# Designing a minibinder for 2-oxo-4-hydroxy-4-carboxy-5-ureidoimidazoline decarboxylase

The target, from Betaproteobacteria: MPSHAHRFDLQALNAMDCDAFVAALGPTFENSPWVARSAWSLRPFATIDALHEAMLDVVRRAPDAQQLAFLCGHPELAGREAQSGTMTAESVGEQGSAGLNALSREEMAEIQRLNRVYRERHGFPFIIAVRRSTKGQIFEALRSRAAESTEAERRAALTQIGLITRGRIDTLLGASISQGAVHA

The starting binder: SREEIFEEFLREARELYARYPEKGVSAIQSGDEVYFIAEKPELFGLVDEAERRFARIVEKYREKMRRQ

Computed backbone of the complex, before any changes:
């Protein structure tokens, strides 16, 4: 998604100091600027794939407790933030409660129940890249993955984070707007 | 004010995705991000449209916030 005023390419990223690199790429990994900070020392990156894989490898090599904290920092689909918006809508009109979540009341209750089951079983939130998934596929994934082993789910969660973070990096690098820096 | 700009953003965002549930596309929030999900794979083009429109709204209000 377009989200930033400035654009940069891989060569620009490779030339950044650590603070600039972390400011640019840190947001791609949920609440985890340490991933970008650690990846910075592995530059230069020859490709976007190499950059992304290096960042994922930082997470994979982290101690188990740090990996768990990283997973736990991810928001759930229609999670407590959505409930806060829904609870804020207690003081706003009914159309307001449907503002950023257009799930039915029944769907909201079910996804929140399933999120709870998943979290209680595995110790971290359900994580899924929702792009190119139907609503039915998302609910089915949540149900079926709640039943998987926690070890398998740690791997599955990291796979999904790979998809989510790659999409964020692609948006950051691919959403080019012609800028004065091209002519300066 | 920043509060007024955010309320305006919320109104415009709500108007956008209120147009889609009858067509089989719903918004879902996770953290501070919004995703659009379809009932059927045939509707993924409509998801792309909704995402593009939402991104335009987000950029509009980010620009207004920067000018505060």
């Amino acid at each position: 998604m377009p989200s930033h005023a400035h654009r940069f390419d891989l060569q620009a990223l490779n030339a950044m100091d650590c603070d600039a690199f972390v400011a640019a790429l840190g947001p791609t990994f949920e609440n985890s600027p340490w991933v970008a900070r650690s990846a910075w020392s592995l530059r230069p990156f020859a490709t976007i794939d190499a950059l992304h894989e290096a960042m994922l490898d930082v997470v994979r090599r982290a101690p188990d407790a740090q990996q768990l904290a990283f997973l736990c920092g991810h928001p759930e689909l229609a999670g407590r933030e959505a409930q806060s918006g829904t609870m804020t809508a207690e003081s706003v009109g009914e159309q307001g409660s449907a503002g950023l979540n257009a799930l039915s009341r029944e769907e909201m209750a079910e996804i929140q129940r399933l999120n709870r089951v998943y979290r209680e079983r595995h110790g971290f939130p359900f994580i899924i890249a929702v792009r190119r998934s139907t609503k039915g596929q998302i609910f089915e994934a949540l149900r079926s993955r709640a039943a998987e082993s926690t070890e398998a789910e740690r791997r599955a969660a990291l796979t999904q984070i790979g998809l989510i973070t790659r999409g964020r990096i692609d948006t950051l690098l691919g959403a080019s707007i012609s800028q004065g820096a091209v002519h300066a | 004010s920043r509060e007024e700009i955010f309320e305006e953003f919320l109104r415009e965002a709500r108007e956008l995705y209120a147009r889609y549930p009858e067509k089989g596309v719903s918004a879902i929030q996770s953290g501070d991000e919004v995703y659009f999900i379809a009932e059927k794979p045939e509707l993924f083009g409509l998801v792309d449209e909704a995402e593009r429109r939402f991104a335009r709204i987000v950029e509009k209000y980010r620009e207004k916030m920067r000018r505060q």

Every structure here is computed, and every statement about binding is a prediction drawn from those models rather than a measurement.

## What does S26Y + Q29M do?

This candidate is predicted to bind more tightly, and it becomes the parent sequence. Both mutations sit in the binder's first strand. Serine 26 touches only the target's A102, whereas the larger tyrosine also reaches L103 and K135. Methionine 29 keeps the backbone hydrogen bond to target A78 but trades contacts with A82 and N101 for packing against E94 and Q95. The pose shifts, bringing binder I37 against target V130. Added packing may explain the gain, though neither mutation can be credited alone.

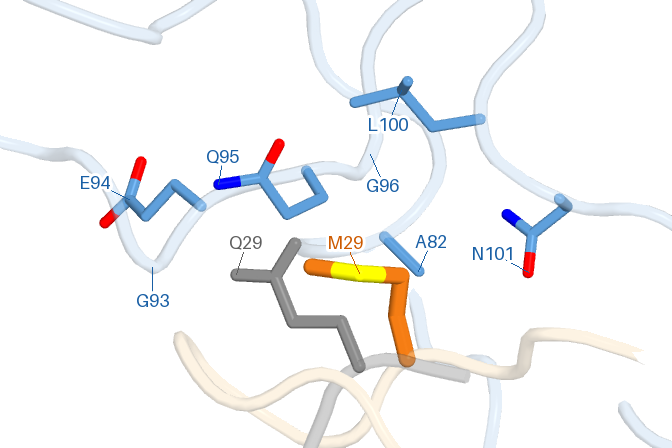
Q29M, with the old side chain gray, the new one orange, and target residues including A82, E94, Q95 and N101 blue. Here and below, any dashes link polar atoms that lie close in one sampled model; only those that persist from model to model count as bonds in the text.

## How does D32H + F54L fare?

Predicted binding is about the same, so the parent sequence stays. The binder's loop residue 32 loses its contact with target E94, and the smaller leucine in the second helix no longer reaches target V182. Neither contact seems essential.

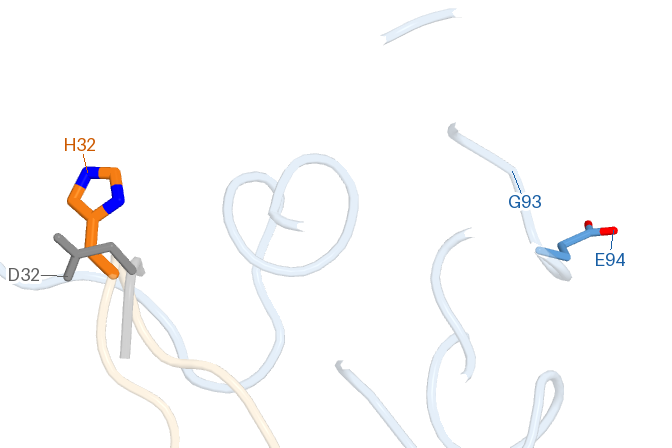
D32H beside target G93 and E94.

## What comes of A38E + Y61F?

The candidate is predicted to bind far more weakly and is dropped. In the parent sequence, A38 on the second strand makes a backbone hydrogen bond with target K135, and Y61 on the second helix rests against target V92. The candidate has no reliable pose. A long, charged side chain might disturb the backbone pairing, but the missing hydroxyl could matter too.

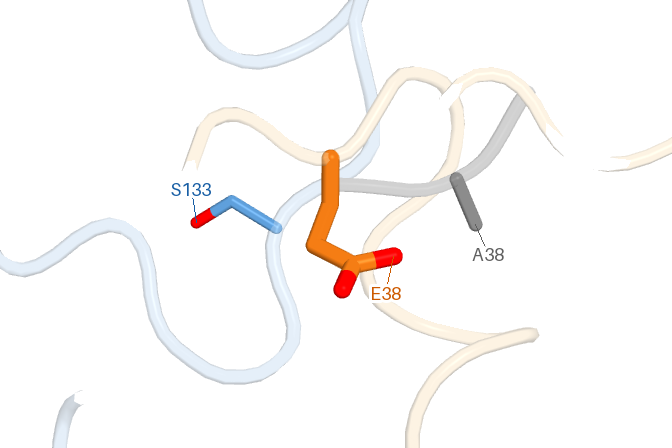
A38E near target S133, with the candidate laid onto the parent sequence's pose.

## Does F6L make a difference?

Hardly any is predicted, and the mutation is not kept. Phenylalanine in the binder's first helix lies against the target's M87 and T88, while leucine retains only M87. The aromatic ring appears dispensable.

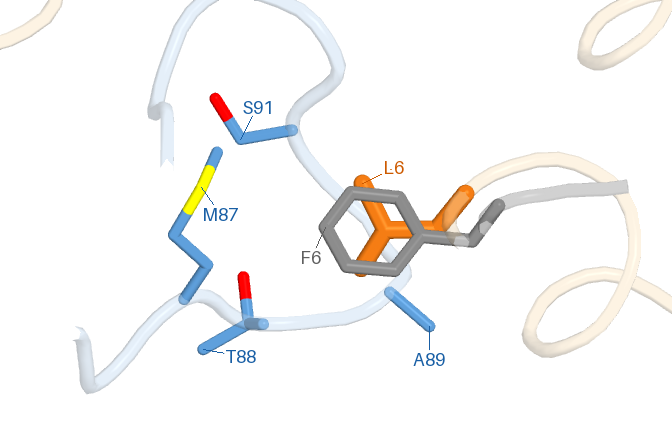
F6L with target M87, T88, A89 and S91.

## What about R14M + I28L?

Modelled binding is essentially unchanged, and the parent sequence stands. In the first helix, arginine 14 only grazes target G99 and L100, whereas methionine settles against G99. On the first strand, leucine meets the same target residues as isoleucine: L77, A78 and L103. Either branched hydrocarbon seems to suit this greasy patch, although the pose shifts and binder A27 loses its backbone hydrogen bond to target A102.

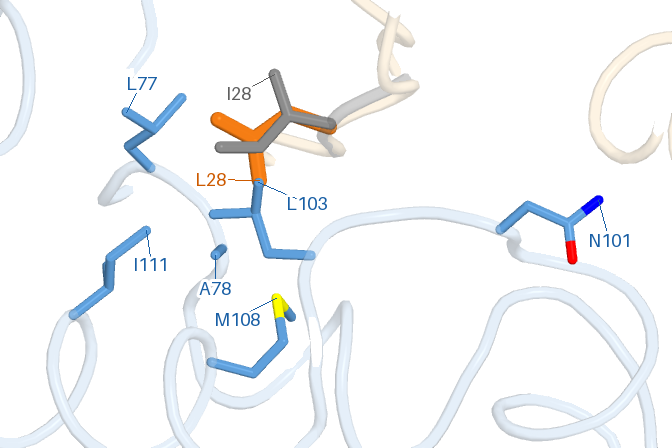
I28L among target residues including L77, A78 and L103.

## Where does Y17W + A38K lead?

Much weaker binding is predicted, so the pair is discarded. Y17 in the first helix normally leans on target L100, and A38 pairs with the target's K135 backbone, but this candidate cannot be placed with confidence. Long side chains of both charges at 38 have now accompanied large losses, suggesting a size problem, though the bulky tryptophan may contribute.

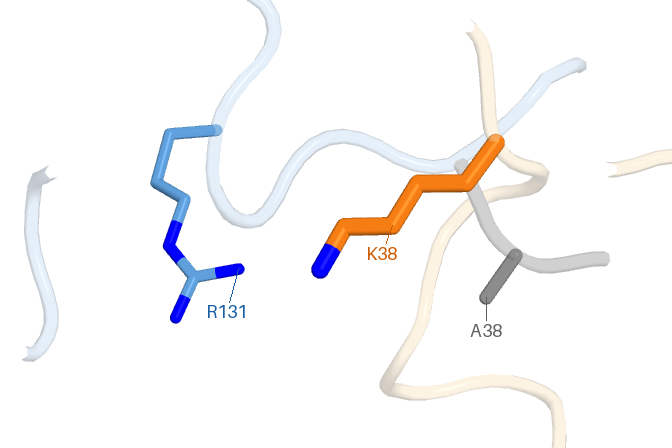
A38K near target R131, with the candidate overlaid on the parent sequence's pose.

## What happens with L10F + R66V?

The prediction barely moves, and neither mutation is adopted. Leucine 10 in the first helix touches target M87, but phenylalanine finds no lasting partner as the pose shifts. Position 66, near the binder's end, has no stable target contact with either side chain.

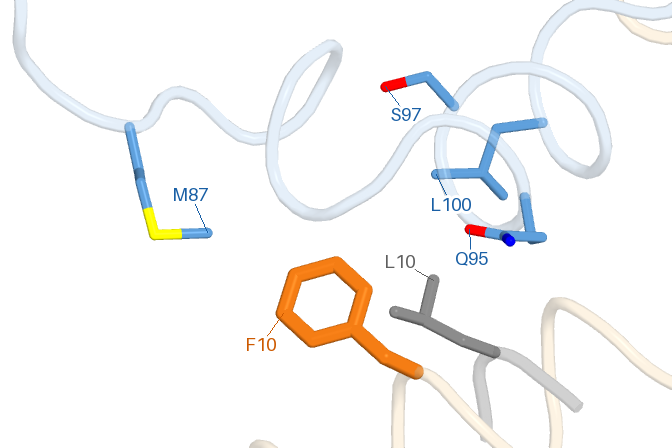
L10F with target M87, Q95, S97 and L100.

## How does F36A + A55I turn out?

It is predicted to bind more weakly and is set aside. Position 36 on the second strand has no consistent target contact before or after. In the second helix, A55 brushes target V182, a touch that isoleucine loses as the pose shifts. These contacts explain little; removing the ring at 36 or adding bulk at 55 may upset the binder's own core.

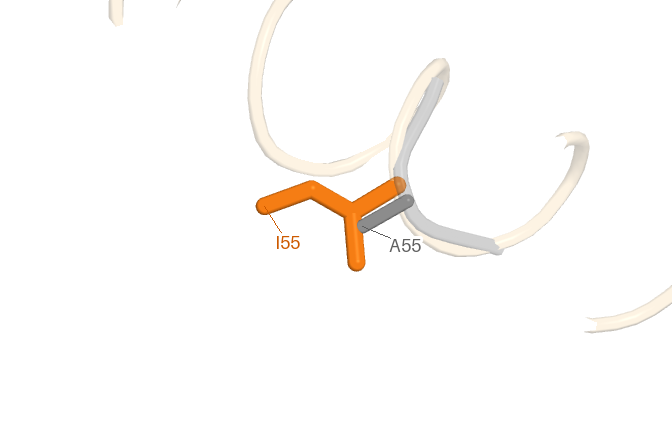
A55I, with the old binder laid onto the new pose and no target residue close enough to draw.

## What is the effect of E39Q + P41L?

Predicted binding becomes far weaker, and the parent sequence is retained. The binder's loop residue E39 forms a salt bridge with target K135, while P41, early in the second helix, sits against target T134. No dependable pose emerges for the candidate. Glutamine removes the charge and leucine removes proline's backbone restraint, so either could be responsible.

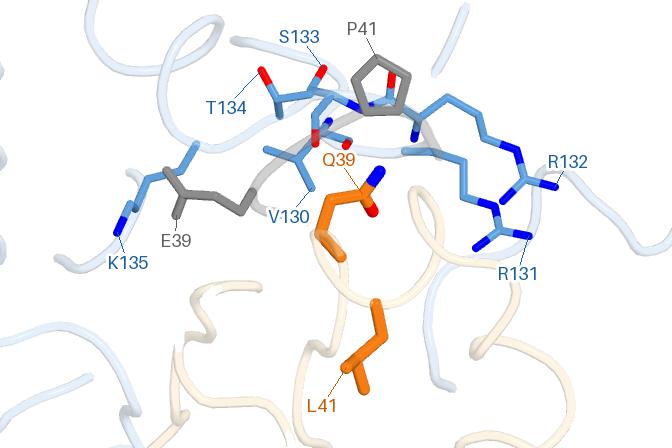
E39Q + P41L beside target V130 through K135, with the candidate laid onto the parent sequence's pose.

## Does R2A + F6Y change anything?

Binding is expected to stay about level, so the pair is left behind. In the first helix, alanine gives up arginine's faint touch on target A89, and tyrosine loses the packing against target M87 and T88 in a shifted pose. As with F6L, this end of the helix seems to contribute little.

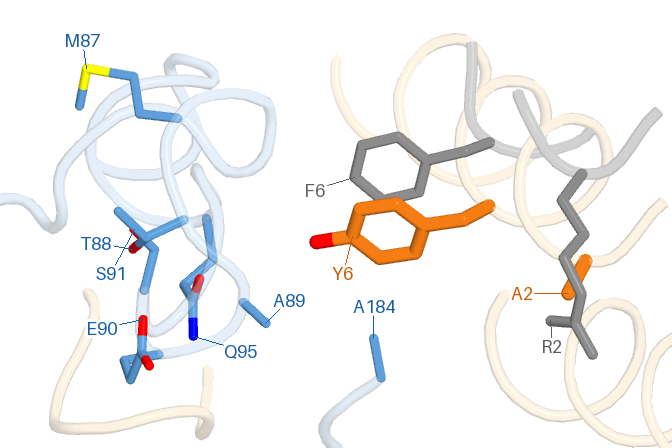
R2A + F6Y near target residues including M87, T88 and A89.

## What does F9Y bring?

The candidate is predicted to bind about as well as the parent sequence, which stays. The pose moves, but either ring at this first-helix position lies against target V92. The added hydroxyl brings no evident benefit.

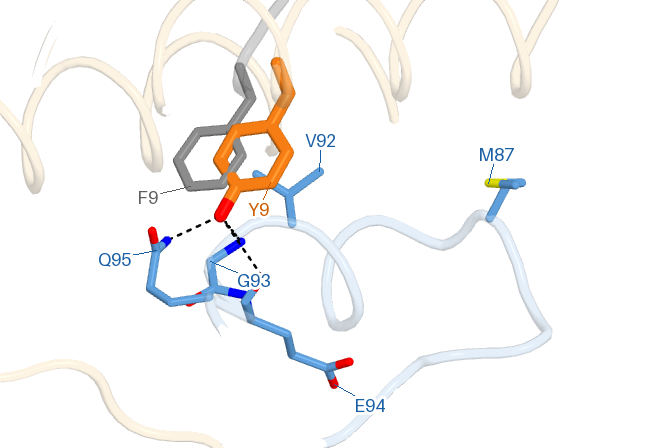
F9Y beside target V92 and its neighbors.

## How does Y17F fare?

Tighter binding is predicted, making this the new parent sequence. Phenylalanine keeps the first helix's contact with target L100, and a ring without a hydroxyl may suit that nonpolar neighbor better. The contacts do not establish this, however. The pose shifts, and binder I37, F44 and D48 lose their links to target V130, T134 and R131, respectively.

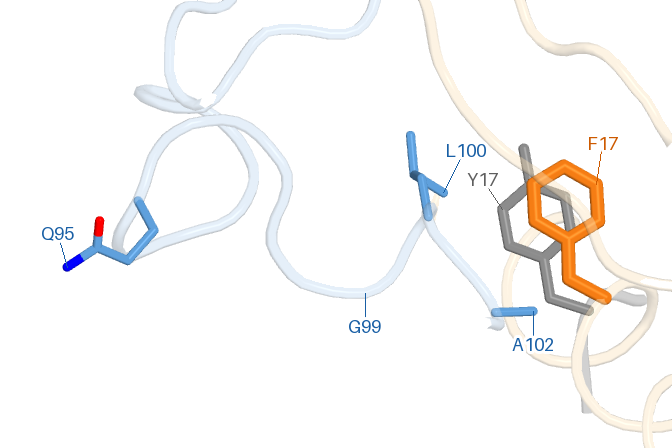
Y17F with target Q95, G99, L100 and A102.

## What comes of A38G + F54Y?

This pair is predicted to bind more weakly and is not kept. Glycine 38 loses the backbone hydrogen bond to target K135 and only skims that stretch, while tyrosine 54 leaves target V182 and grazes M87. In the shifted pose, the binder gains contacts with target A102, T134 and R131, but its L10 and M29 let go of target L100 and N101. Glycine's flexibility may loosen the strand, so smallness alone may not suffice at 38, though F54Y clouds the inference.

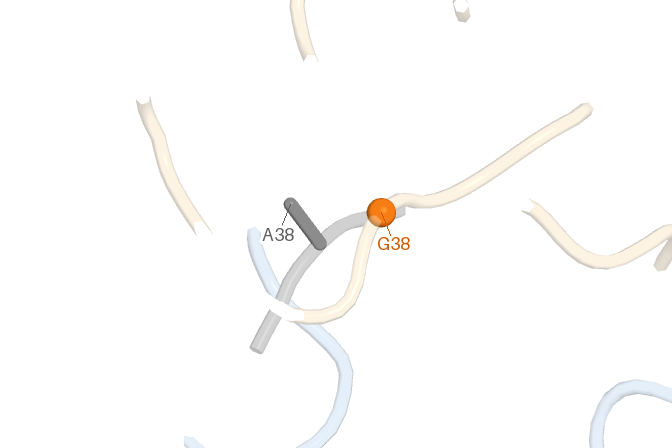
A38G, with no target residue near enough to be drawn.

## What happens with I37A?

The candidate is predicted to bind far more weakly and is dropped. Isoleucine on the second strand nestles against the target's K135 and I138; with alanine, the model finds no convincing pose. This lone mutation suggests that hydrophobic bulk here anchors the interface.

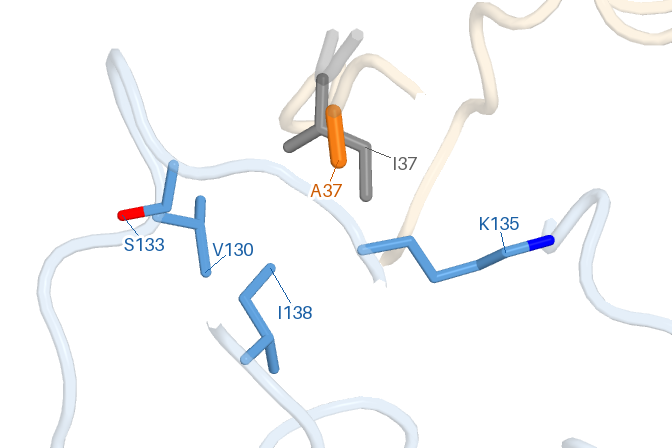
I37A with target V130, S133, K135 and I138.

## What about R14M + E39D?

Predicted binding holds roughly steady, as does the parent sequence. Arginine 14 now rests on target G99, whereas methionine only brushes G99 and L100. Aspartate 39 is shorter than glutamate but keeps the negative charge and the salt bridge to target K135.

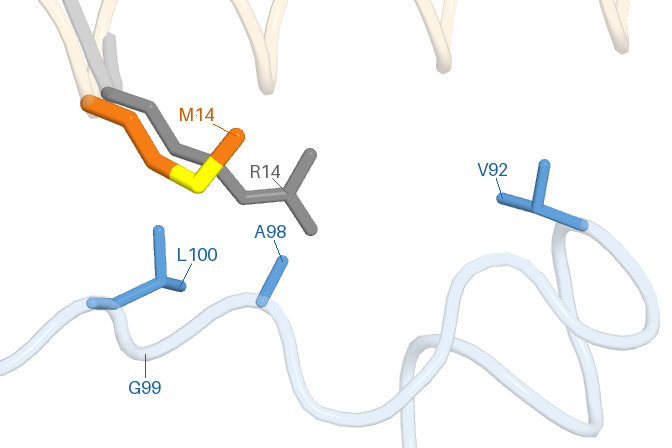
R14M near target V92, A98, G99 and L100.

## Where does P21A + E39D lead?

The pair is predicted to bind more tightly and becomes the parent sequence. Residue 21 in the first helix just grazes target A102 either way, aspartate preserves the bridge to target K135, and binder F44 regains target T134. Since E39D brings no gain alongside R14M, P21A may be the contributor, perhaps because alanine suits a helix better than proline. Neither is tested alone.

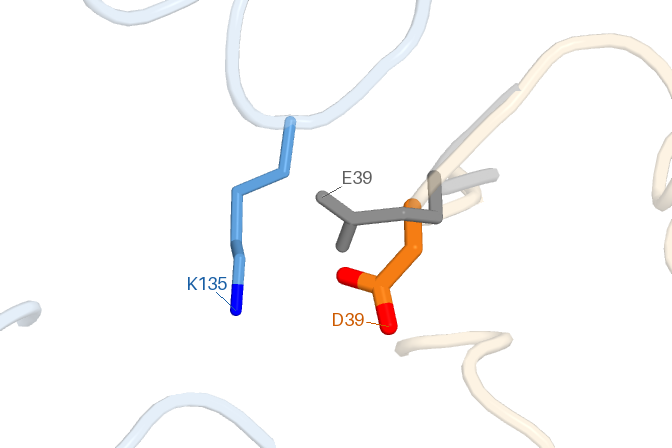
E39D beside target K135.

## What does Y35I do?

Weaker binding is predicted, so tyrosine stays. From the second strand, its ring spans the target's V130 and A181, while isoleucine reaches only V130. The pose shifts and binder Y26 picks up target A102, apparently too little to replace the ring's broad coverage.

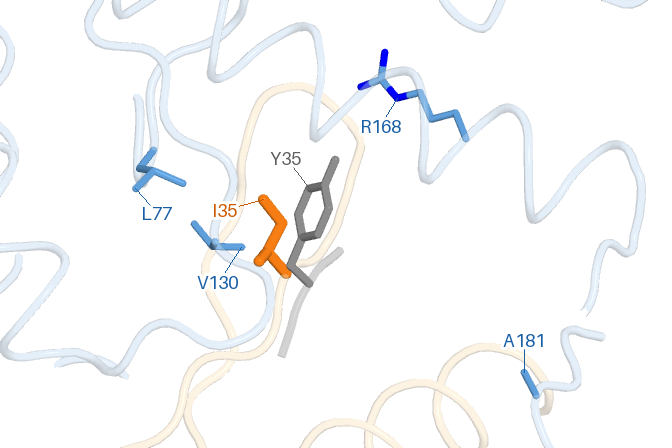
Y35I with target L77, V130, R168 and A181.

## How does F44Y turn out?

It is predicted to bind more weakly and is not adopted. Phenylalanine in the second helix fits against target R132, S133 and T134, but tyrosine makes only glancing contact with these and Q137. The hydroxyl may keep the ring from seating closely.

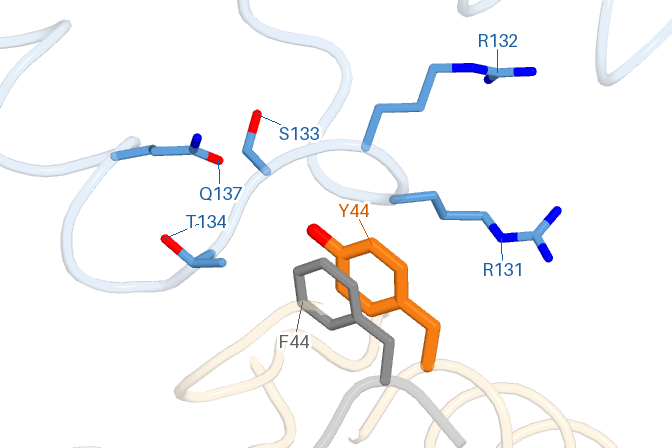
F44Y beside target R131 through T134 and Q137.

## What does this target want from a binder?

The best design carries Y17F + P21A + S26Y + Q29M + E39D and is predicted to bind far more tightly than the start, with a confidently modelled interface.

Its sequence: SREEIFEEFLREARELFARYAEKGVYAIMSGDEVYFIADKPELFGLVDEAERRFARIVEKYREKMRRQ

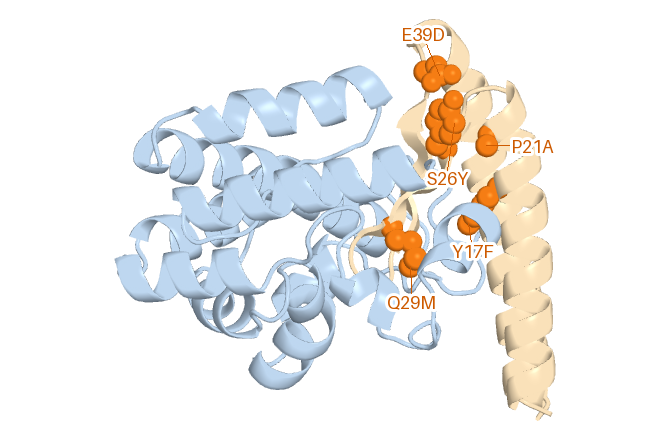
The final complex, with the target pale blue, the binder pale orange, and side chains that differ from the start as orange spheres.

The predictions favor strands that pair with the target's backbone: binder A27, M29, V34 and A38 hydrogen-bond to target A102, A78, V182 and K135, respectively. Around them, the models favor nonpolar packing. That means binder I37 against target V130, K135 and I138, the broad ring of Y35 over target V130 and A181, and isoleucine or leucine at 28 against target L77, A78 and L103. Y26 and M29 help as a pair, and phenylalanine is preferred to tyrosine at both 17 and 44.

Acidic side chains complement the target's positive charges, with binder E33, D39, D48 and E51 bridging to R168, K135, R132 and R131. Only 39 is varied, and either acid keeps its bridge. Binder positions 2, 6, 9 and 14 appear tolerant of the substitutions tried.

The clearest things to avoid, by these predictions, are shrinking I37 to alanine, swapping the ring at 35 for isoleucine and adding a hydroxyl at 44. Paired mutations also argue, less directly, against replacing A38, combining E39Q with P41L, or combining F36A with A55I.